The binder covered a patch on a secondary thiamine-phosphate synthase enzyme from Candidatus Desantisbacteria, where a helix rich in charged residues lies beside strands bearing small hydrophobic side chains. All structures and binding outcomes here were computed, not measured.

Target sequence: MYSTLSVSTHKKEELVEVTDLVEKIVVEANIENGICIVYAPHTTCGLIINENADPTVCKDIISGLNKFLPHDALREFMHAEGNSPAHIKASLVGQYQVLLIENAKIVLGTWQGIFLAEFDGPRERKVLVKVIKE

Starting nanobody (VHH): EVQLVESGGGTVQPGGSLRLSCEVSGTTVNANVIGWDRQAPGKQRELVATIGSGGIILYADSVKGRFAISRDKDKNTVYLEMNNLKPEDTAVYYCDVFRLVRRRNFERLSWGQGTQVTVSS

Folding the sequences together gives this model.
């Protein structure tokens, strides 16, 4: 059994925070200890855990990734849709996160948030959330 | 003190529509995770629809495509538009609010008595 978040992205690349809805799902599950899996079933976006206190961190993550994988620098890509940098960035960050549940809450550091990392937007994206009791 | 006032329940025929309202005081609708749960007779309370502080929406699969949640900042109110209602939607509907704090505390605030929705078959 899993819950599905519907996330609308509005930029070519962006980080969209989903922390509060994942926390709501975990609280509603009402389990003391376990695992929360967050999964983006897409090939051009991913999921990361990073700082949610200073929004410049998210901007720098996008800018940094673009310095390593500029959209034009790799003309030899064979994919017909022309969005290979998005596929590569999604592969680098990964499509899932695994979080611990203790005391009926997700274990996150004070500054940590869970983000959908969009690399080929704007799009409607799904984020699947599954809670597993220990 | 955070208060929620639910309204808009009633009795409708199958295929009918209702709009539930949840007026919020003591906090703002944009700063919280606010949504609707329901409890049918003899069943456990279940999530129906929730809107996060950033505007991301979660629907239960059973209501997706039929229900729509929205918020109005000027009236500090959250709405649930319920269309194509079915007998299975009969329940007491509760508005709830959660506060997300960055220090790892996520708090549920219990709310009033709910509003009854009855879909007669």
């Amino acid at each position: 059994m899993y819950s599905t978040l519907s996330v609308s992205t509005h930029k070519k690349e962006e980080l969209v925070e989903v922390t509060d809805l994942v926390e709501k799902i975990v609280v509603e599950a009402n389990i003391e200890n376990g695992i929360c899996i967050v999964y983006a079933p897409h090939t051009t976006c991913g999921l990361i855990i990073n700082e949610n206190a200073d929004p410049t961190v998210c901007k720098d993550i996008i800018s940094g990734l673009n310095k390593f994988l500029p959209h034009d620098a790799l003309r030899e890509f064979m994919h017909a849709e022309g969005n290979s940098p998005a596929h590569i960035k999604a592969s680098l960050v990964g499509q899932y996160q695994v979080l611990l549940i203790e005391n009926a809450k997700i274990v996150l550091g004070t500054w940590q948030g869970i983000f959908l990392a969009e690399f080929d937007g704007p799009r409607e994206r799904k984020v699947l959330v599954k809670v597993i009791k220990e | 003190e955070v208060q929620l006032v639910e309204s808009g329940g009633g009795t409708v025929q199958p295929g009918g529509s209702l709009r539930l309202s949840c007026e919020v005081s003591g906090t703002t609708v944009n700063a919280n995770v606010i949504g609707w749960d329901r409890q049918a007779p003899g069943k456990q309370r279940e999530l129906v629809a929730t809107i996060g502080s950033g505007g991301i929406i979660l629907y239960a699969d059973s209501v997706k495509g039929r229900f729509a949640i929205s918020r109005d900042k000027d009236k500090n109110t959250v709405y649930l538009e319920m269309n194509n209602l079915k007998p299975e939607d009969t329940a007491v509907y509760y508005c709830d609010v959660f506060r997300l704090v960055r220090r790892r505390n996520f708090e549920r605030l219990s709310w009033g008595q709910g509003t009854q929705v009855t879909v007669s078959s």

Numbering is sequential along each chain, not an antibody scheme. The nanobody's CDR2 lay along target L5, S6 and V7, while CDR3 faced the helix around target E23 to E28. Each variant applied swaps to the incumbent, the best design so far, and was compared with it.

## Variant 1: I57L/F98W/R104K

With I57L/F98W/R104K, predicted affinity rose, and all three swaps were carried forward. In CDR3, the larger W98 kept phenylalanine's packing on target K24 and V27 and also reached E28, a plausible source of the gain. L57 retained the backbone hydrogen bond to target S6. K104 lost arginine's contacts with target L108 and T110, and salt bridges from binder D96 and R108 disappeared.

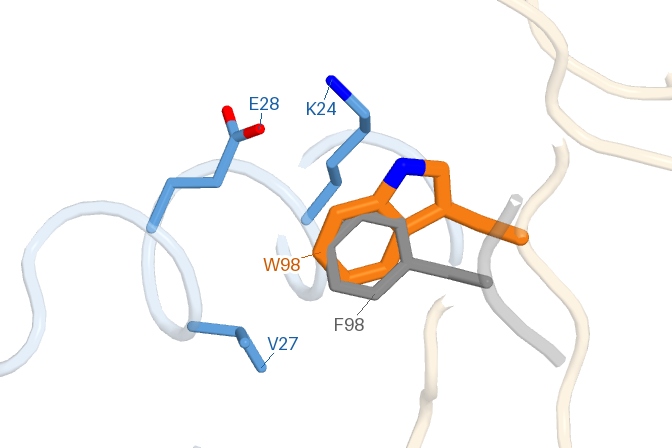
F98W beside target K24, V27 and E28, with the old side chain gray, the new one orange and target residues blue. Here and below, any dashes link polar atoms that lie close in one sampled model; the discussion ignores those that don't recur across predictions.

## Variant 2: N30S/L57T/F106Y

N30S/L57T/F106Y was less likely to bind, by the model. Position 30 in CDR1 had no stable contact either way, and T57 kept the backbone bond. In CDR3, F106 had rested on target D20, E23 and K24, whereas tyrosine touched K24 and V27. That shift may have mattered, but it was not tested separately.

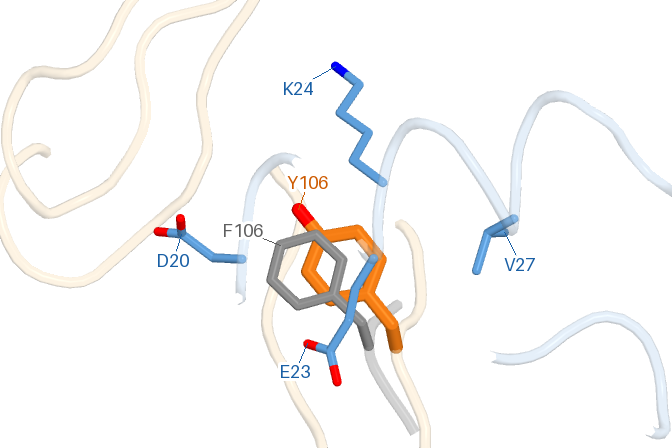
F106Y with target D20, E23, K24 and V27.

## Variant 3: S53D/I56L

The CDR2 pair S53D/I56L lowered predicted affinity. S53 had hydrogen-bonded to target D20 through both backbone and side chain, and aspartate held neither bond, probably because the two carboxylates repelled. L56 touched the same target residues as isoleucine: V7, V18 and L21.

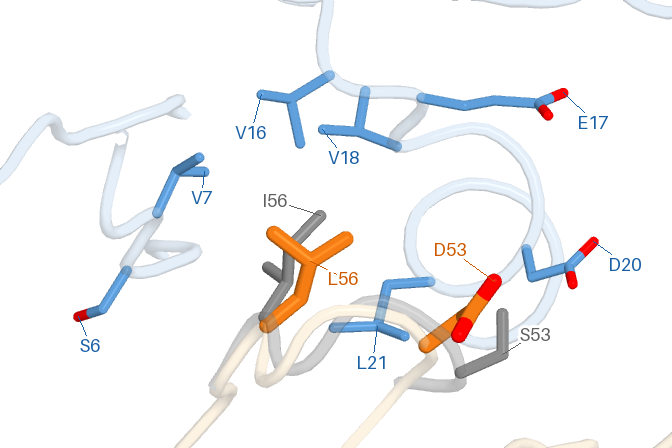
S53D and I56L near target V7, V18, D20 and L21.

## Variant 4: W98E/F106T

Predicted affinity fell with W98E/F106T. E98 formed a salt bridge with target K24 but gave up tryptophan's packing along the helix, and T106 only grazed target D20 and E23. Binder T50 also lost its hydrogen bond to K24. An exposed ion pair apparently could not replace both aromatic rings.

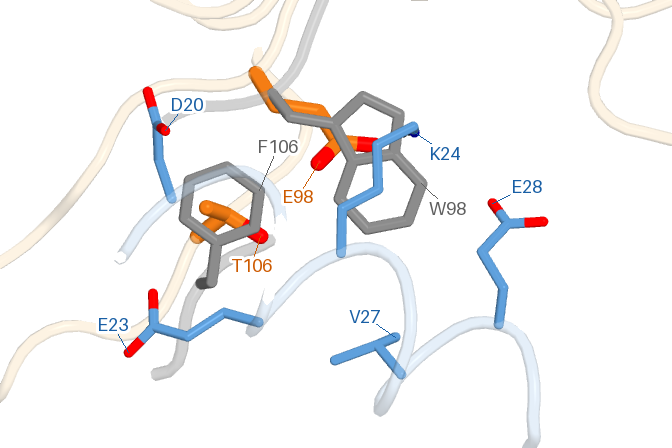
W98E and F106T against target D20, E23, K24, V27 and E28.

## Variant 5: I56V/K104G

I56V/K104G was more likely to bind, by the model, and became the incumbent. Though smaller, V56 added target L5 to its contacts with V7, V18 and L21. G104 made a backbone hydrogen bond to target K105, where lysine had made no lasting contact, and binder R108 regained its salt bridge with target E28. A closer hydrophobic fit or a more flexible CDR3 could each explain the gain.

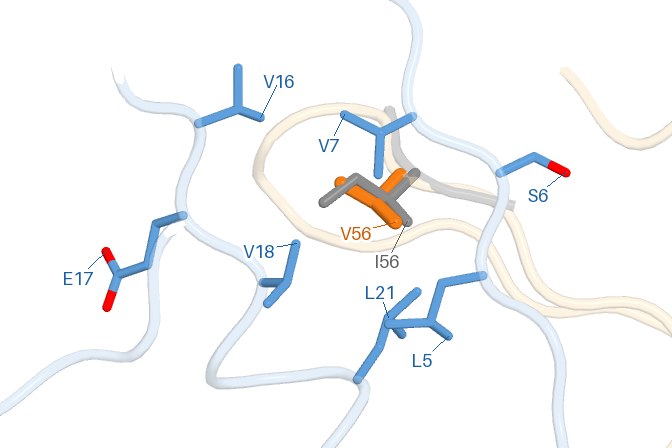
I56V among target L5, V7, V18 and L21.

## Variant 6: L58F/N105D

L58F/N105D cut predicted affinity sharply. In CDR2, L58 had spanned target L5 on the strand and I25 on the helix, while phenylalanine met S3 and L5 and left I25. In CDR3, D105 turned a glancing contact with target K105 into a salt bridge. The lost strand-to-helix packing seemed the likelier cost.

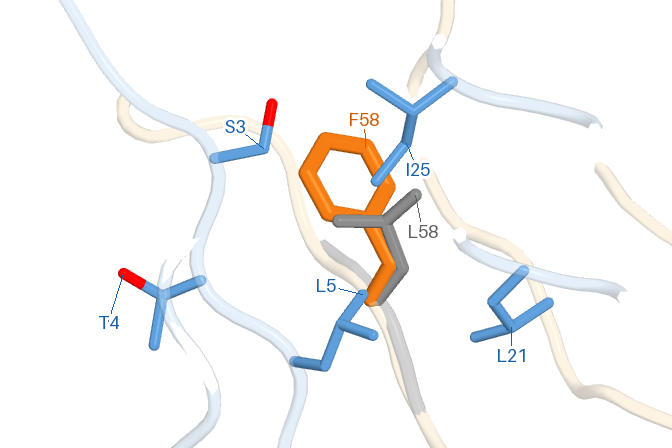
L58F with target S3, L5 and I25.

## Variant 7: T50I/R103Q

After T50I/R103Q, the nanobody was much less likely to bind, by the model. In CDR2, T50 had packed on target L21 and K24, but isoleucine kept only L21. In CDR3, neutral Q103 lost arginine's salt bridge with target E23 and its packing on L108, and its hydrogen bonds moved from the target backbone at T110 and Q112 to L108 and G109. Binder W98 and R108 both lost hold of target E28.

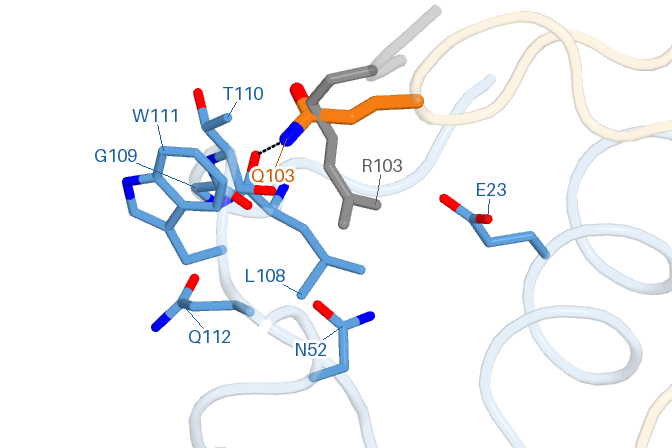
R103Q near target E23 and L108 through Q112.

## Variant 8: T50I/N105G/F106N

A large fall in predicted affinity followed T50I/N105G/F106N. I50 touched both target L21 and K24 this time, G105 made only faint contacts, and N106 exchanged aromatic packing for a hydrogen bond to the backbone of target D20. The W98 and R108 contacts with target E28 vanished again, suggesting that the bulkier isoleucine, shared with the previous variant, disturbed the fit along the helix.

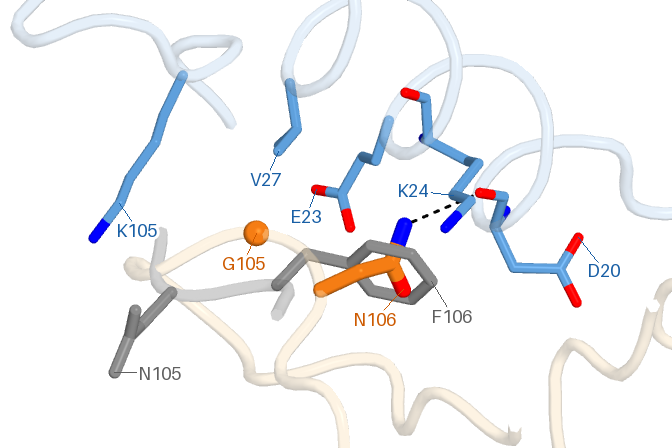
N105G and F106N with target D20, E23, K24 and K105.

## Variant 9: S53A/L58S/N105Y

S53A/L58S/N105Y was far less likely to bind, by the model. Lacking a hydroxyl, A53 kept only the backbone bond to target D20. S58 hydrogen-bonded to the backbone of target S6 but abandoned L5 and I25, while Y105 lay against target K105. The new contacts probably did not repay the loss of hydrophobic cover and the serine bond.

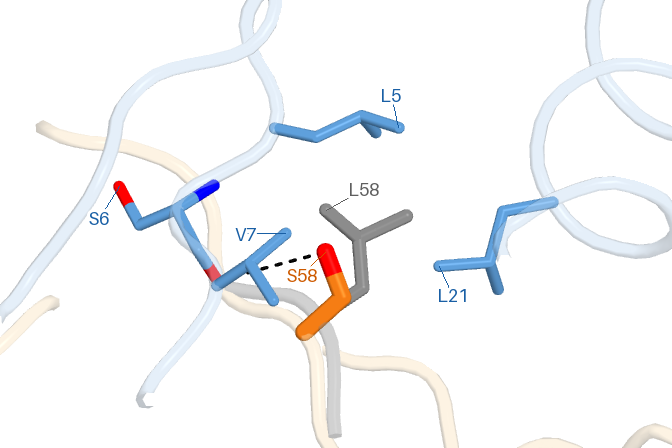
L58S near target L5, S6, V7 and L21, with the old binder superimposed on the new pose.

## Variant 10: G52A/R103F

Predicted affinity declined with G52A/R103F. In CDR2, alanine's methyl group packed on target L21, which glycine had only brushed. F103 touched just target T110, without arginine's hydrogen bonds or its salt bridge to E23. As with glutamine, removing positive charge near that glutamate may have been costly.

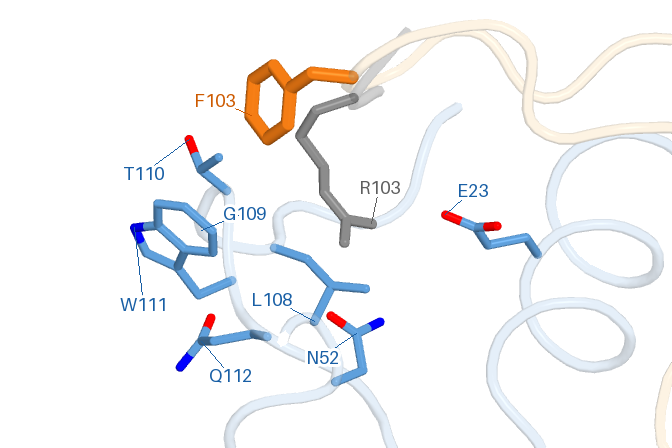
R103F near target E23, L108, T110 and Q112.

## Variant 11: V56L/L57T

For V56L/L57T, predicted affinity dropped steeply. L56 kept target V7 and V18 and reached V16, but lost L5 and L21, so the longer side chain seemed to sit poorly between strand and helix. Binder R108 lost its salt bridge too. T57 preserved the backbone bond to target S6, though threonine had also featured in an earlier decline and could have contributed.

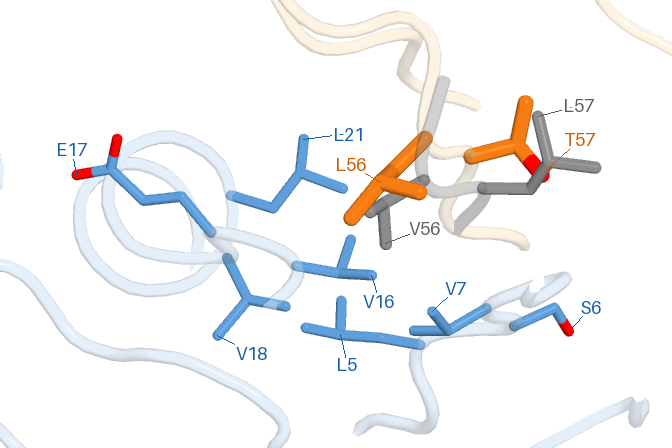
V56L and L57T with target L5, S6, V7, V16, V18 and L21.

## Variant 12: V33W/T50V/I51K

V33W/T50V/I51K left the nanobody much less likely to bind, by the model. V33 in CDR1 had packed on target D20 and L21, T50 on L21 and K24, and I51 had skimmed L21. The variant could not be placed reliably on the target, so there were no new contacts to explain the result.

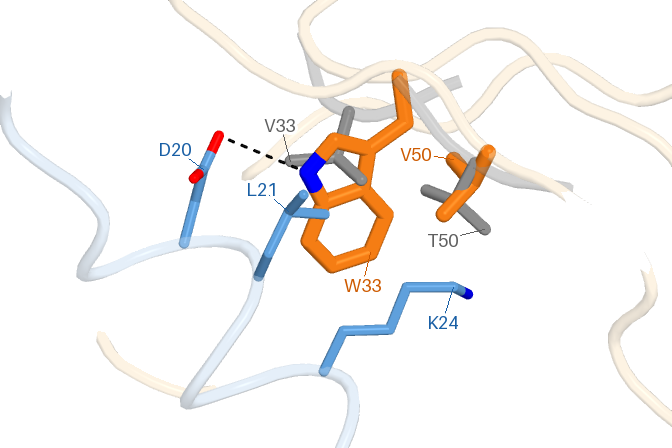
V33W and T50V with target D20, L21 and K24.

## Variant 13: L100R

The single CDR3 swap L100R raised predicted affinity and gave a new incumbent. Leucine had scarcely reached target E23, whereas the long, positively charged arginine formed a salt bridge with it. The gain belonged to this swap alone and most likely came from that charge pairing.

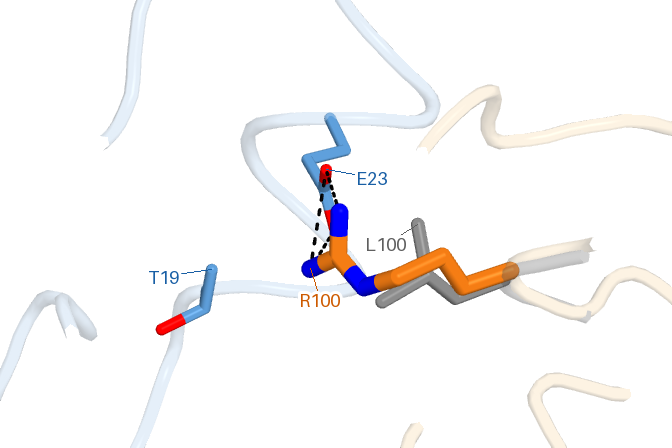
L100R beside target T19 and E23.

## Variant 14: V33W

On its own, V33W caused a large drop in predicted affinity. Tryptophan added target K24 to valine's contacts with D20 and L21, and binder R100 and R103 gained salt bridges. However, binder S53 lost its backbone bond to target D20, and W98 came off target V27. The bulky ring probably pushed neighbouring contacts out of place.

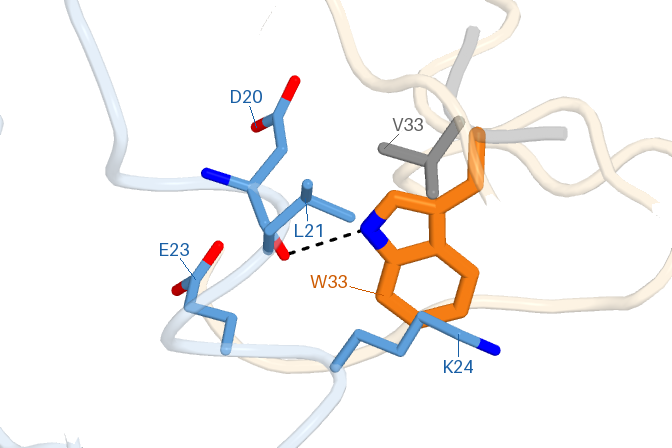
V33W against target D20, L21, E23 and K24.

## Variant 15: V33I/F106A

V33I/F106A left predicted affinity about level, and the incumbent stayed. I33 packed on target D20 and K24 instead of D20 and L21. A106 touched only target E23, while binder R100 gained packing on T19 and D20, perhaps compensating. The ring at 106 was therefore dispensable in this setting.

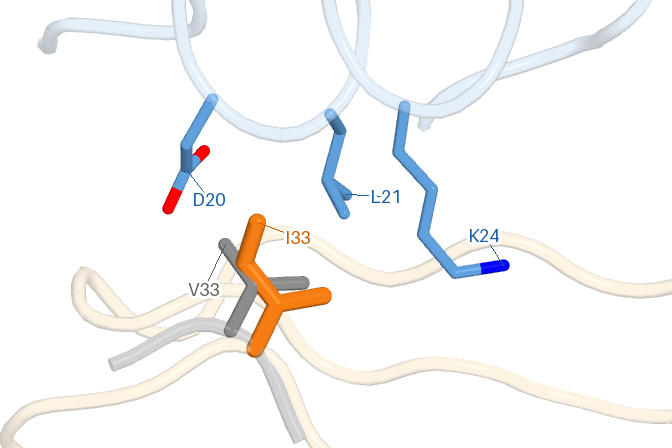
V33I with target D20, L21 and K24.

## The final design

Variant 13 was the best overall, carrying I56V/I57L/F98W/L100R/R104G relative to the start. By the model, it was far more likely to bind than the starting nanobody, and its interface was predicted with confidence.

Final sequence: EVQLVESGGGTVQPGGSLRLSCEVSGTTVNANVIGWDRQAPGKQRELVATIGSGGVLLYADSVKGRFAISRDKDKNTVYLEMNNLKPEDTAVYYCDVWRRVRRGNFERLSWGQGTQVTVSS

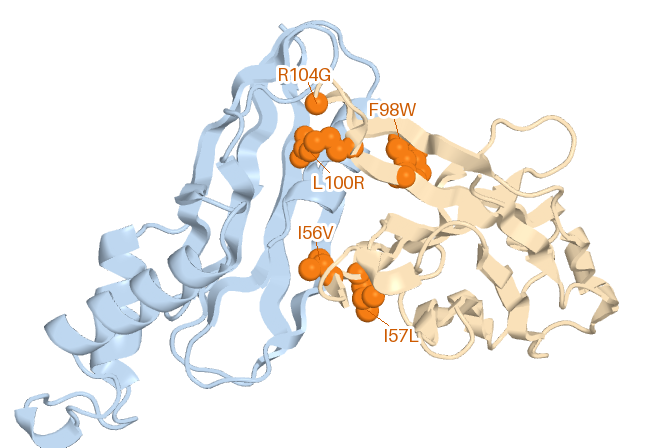
The final complex, with the target pale blue, the binder pale orange and side chains that differ from the start as orange spheres.

## What this target wants

The predictions favored a close aliphatic fit between the target's strands and helix: binder V56 against L5, V7, V18 and L21, and binder L58 across L5 and I25. Position 57 paired with target S6 through its backbone. Near target D20, L21 and K24, they favored compact side chains, with valine or isoleucine at 33, threonine at 50 and a serine at 53 to hydrogen-bond to D20.

In CDR3, they favored tryptophan at 98 over target K24, V27 and E28, glycine at 104, and arginines facing the helix's glutamates, R100 at E23 and R108 at E28. Keeping R103 also looked preferable, although it held no steady contact in the final model. F106 covered the helix but could give way to alanine alongside V33I.

The clearest thing to avoid was tryptophan at 33. Isoleucine at 50, aspartate at 53, leucine at 56, glutamate at 98 and an aromatic or polar residue at 58 were also disfavored, though only tested with other swaps. New salt bridges did not rescue predicted affinity when established packing was lost.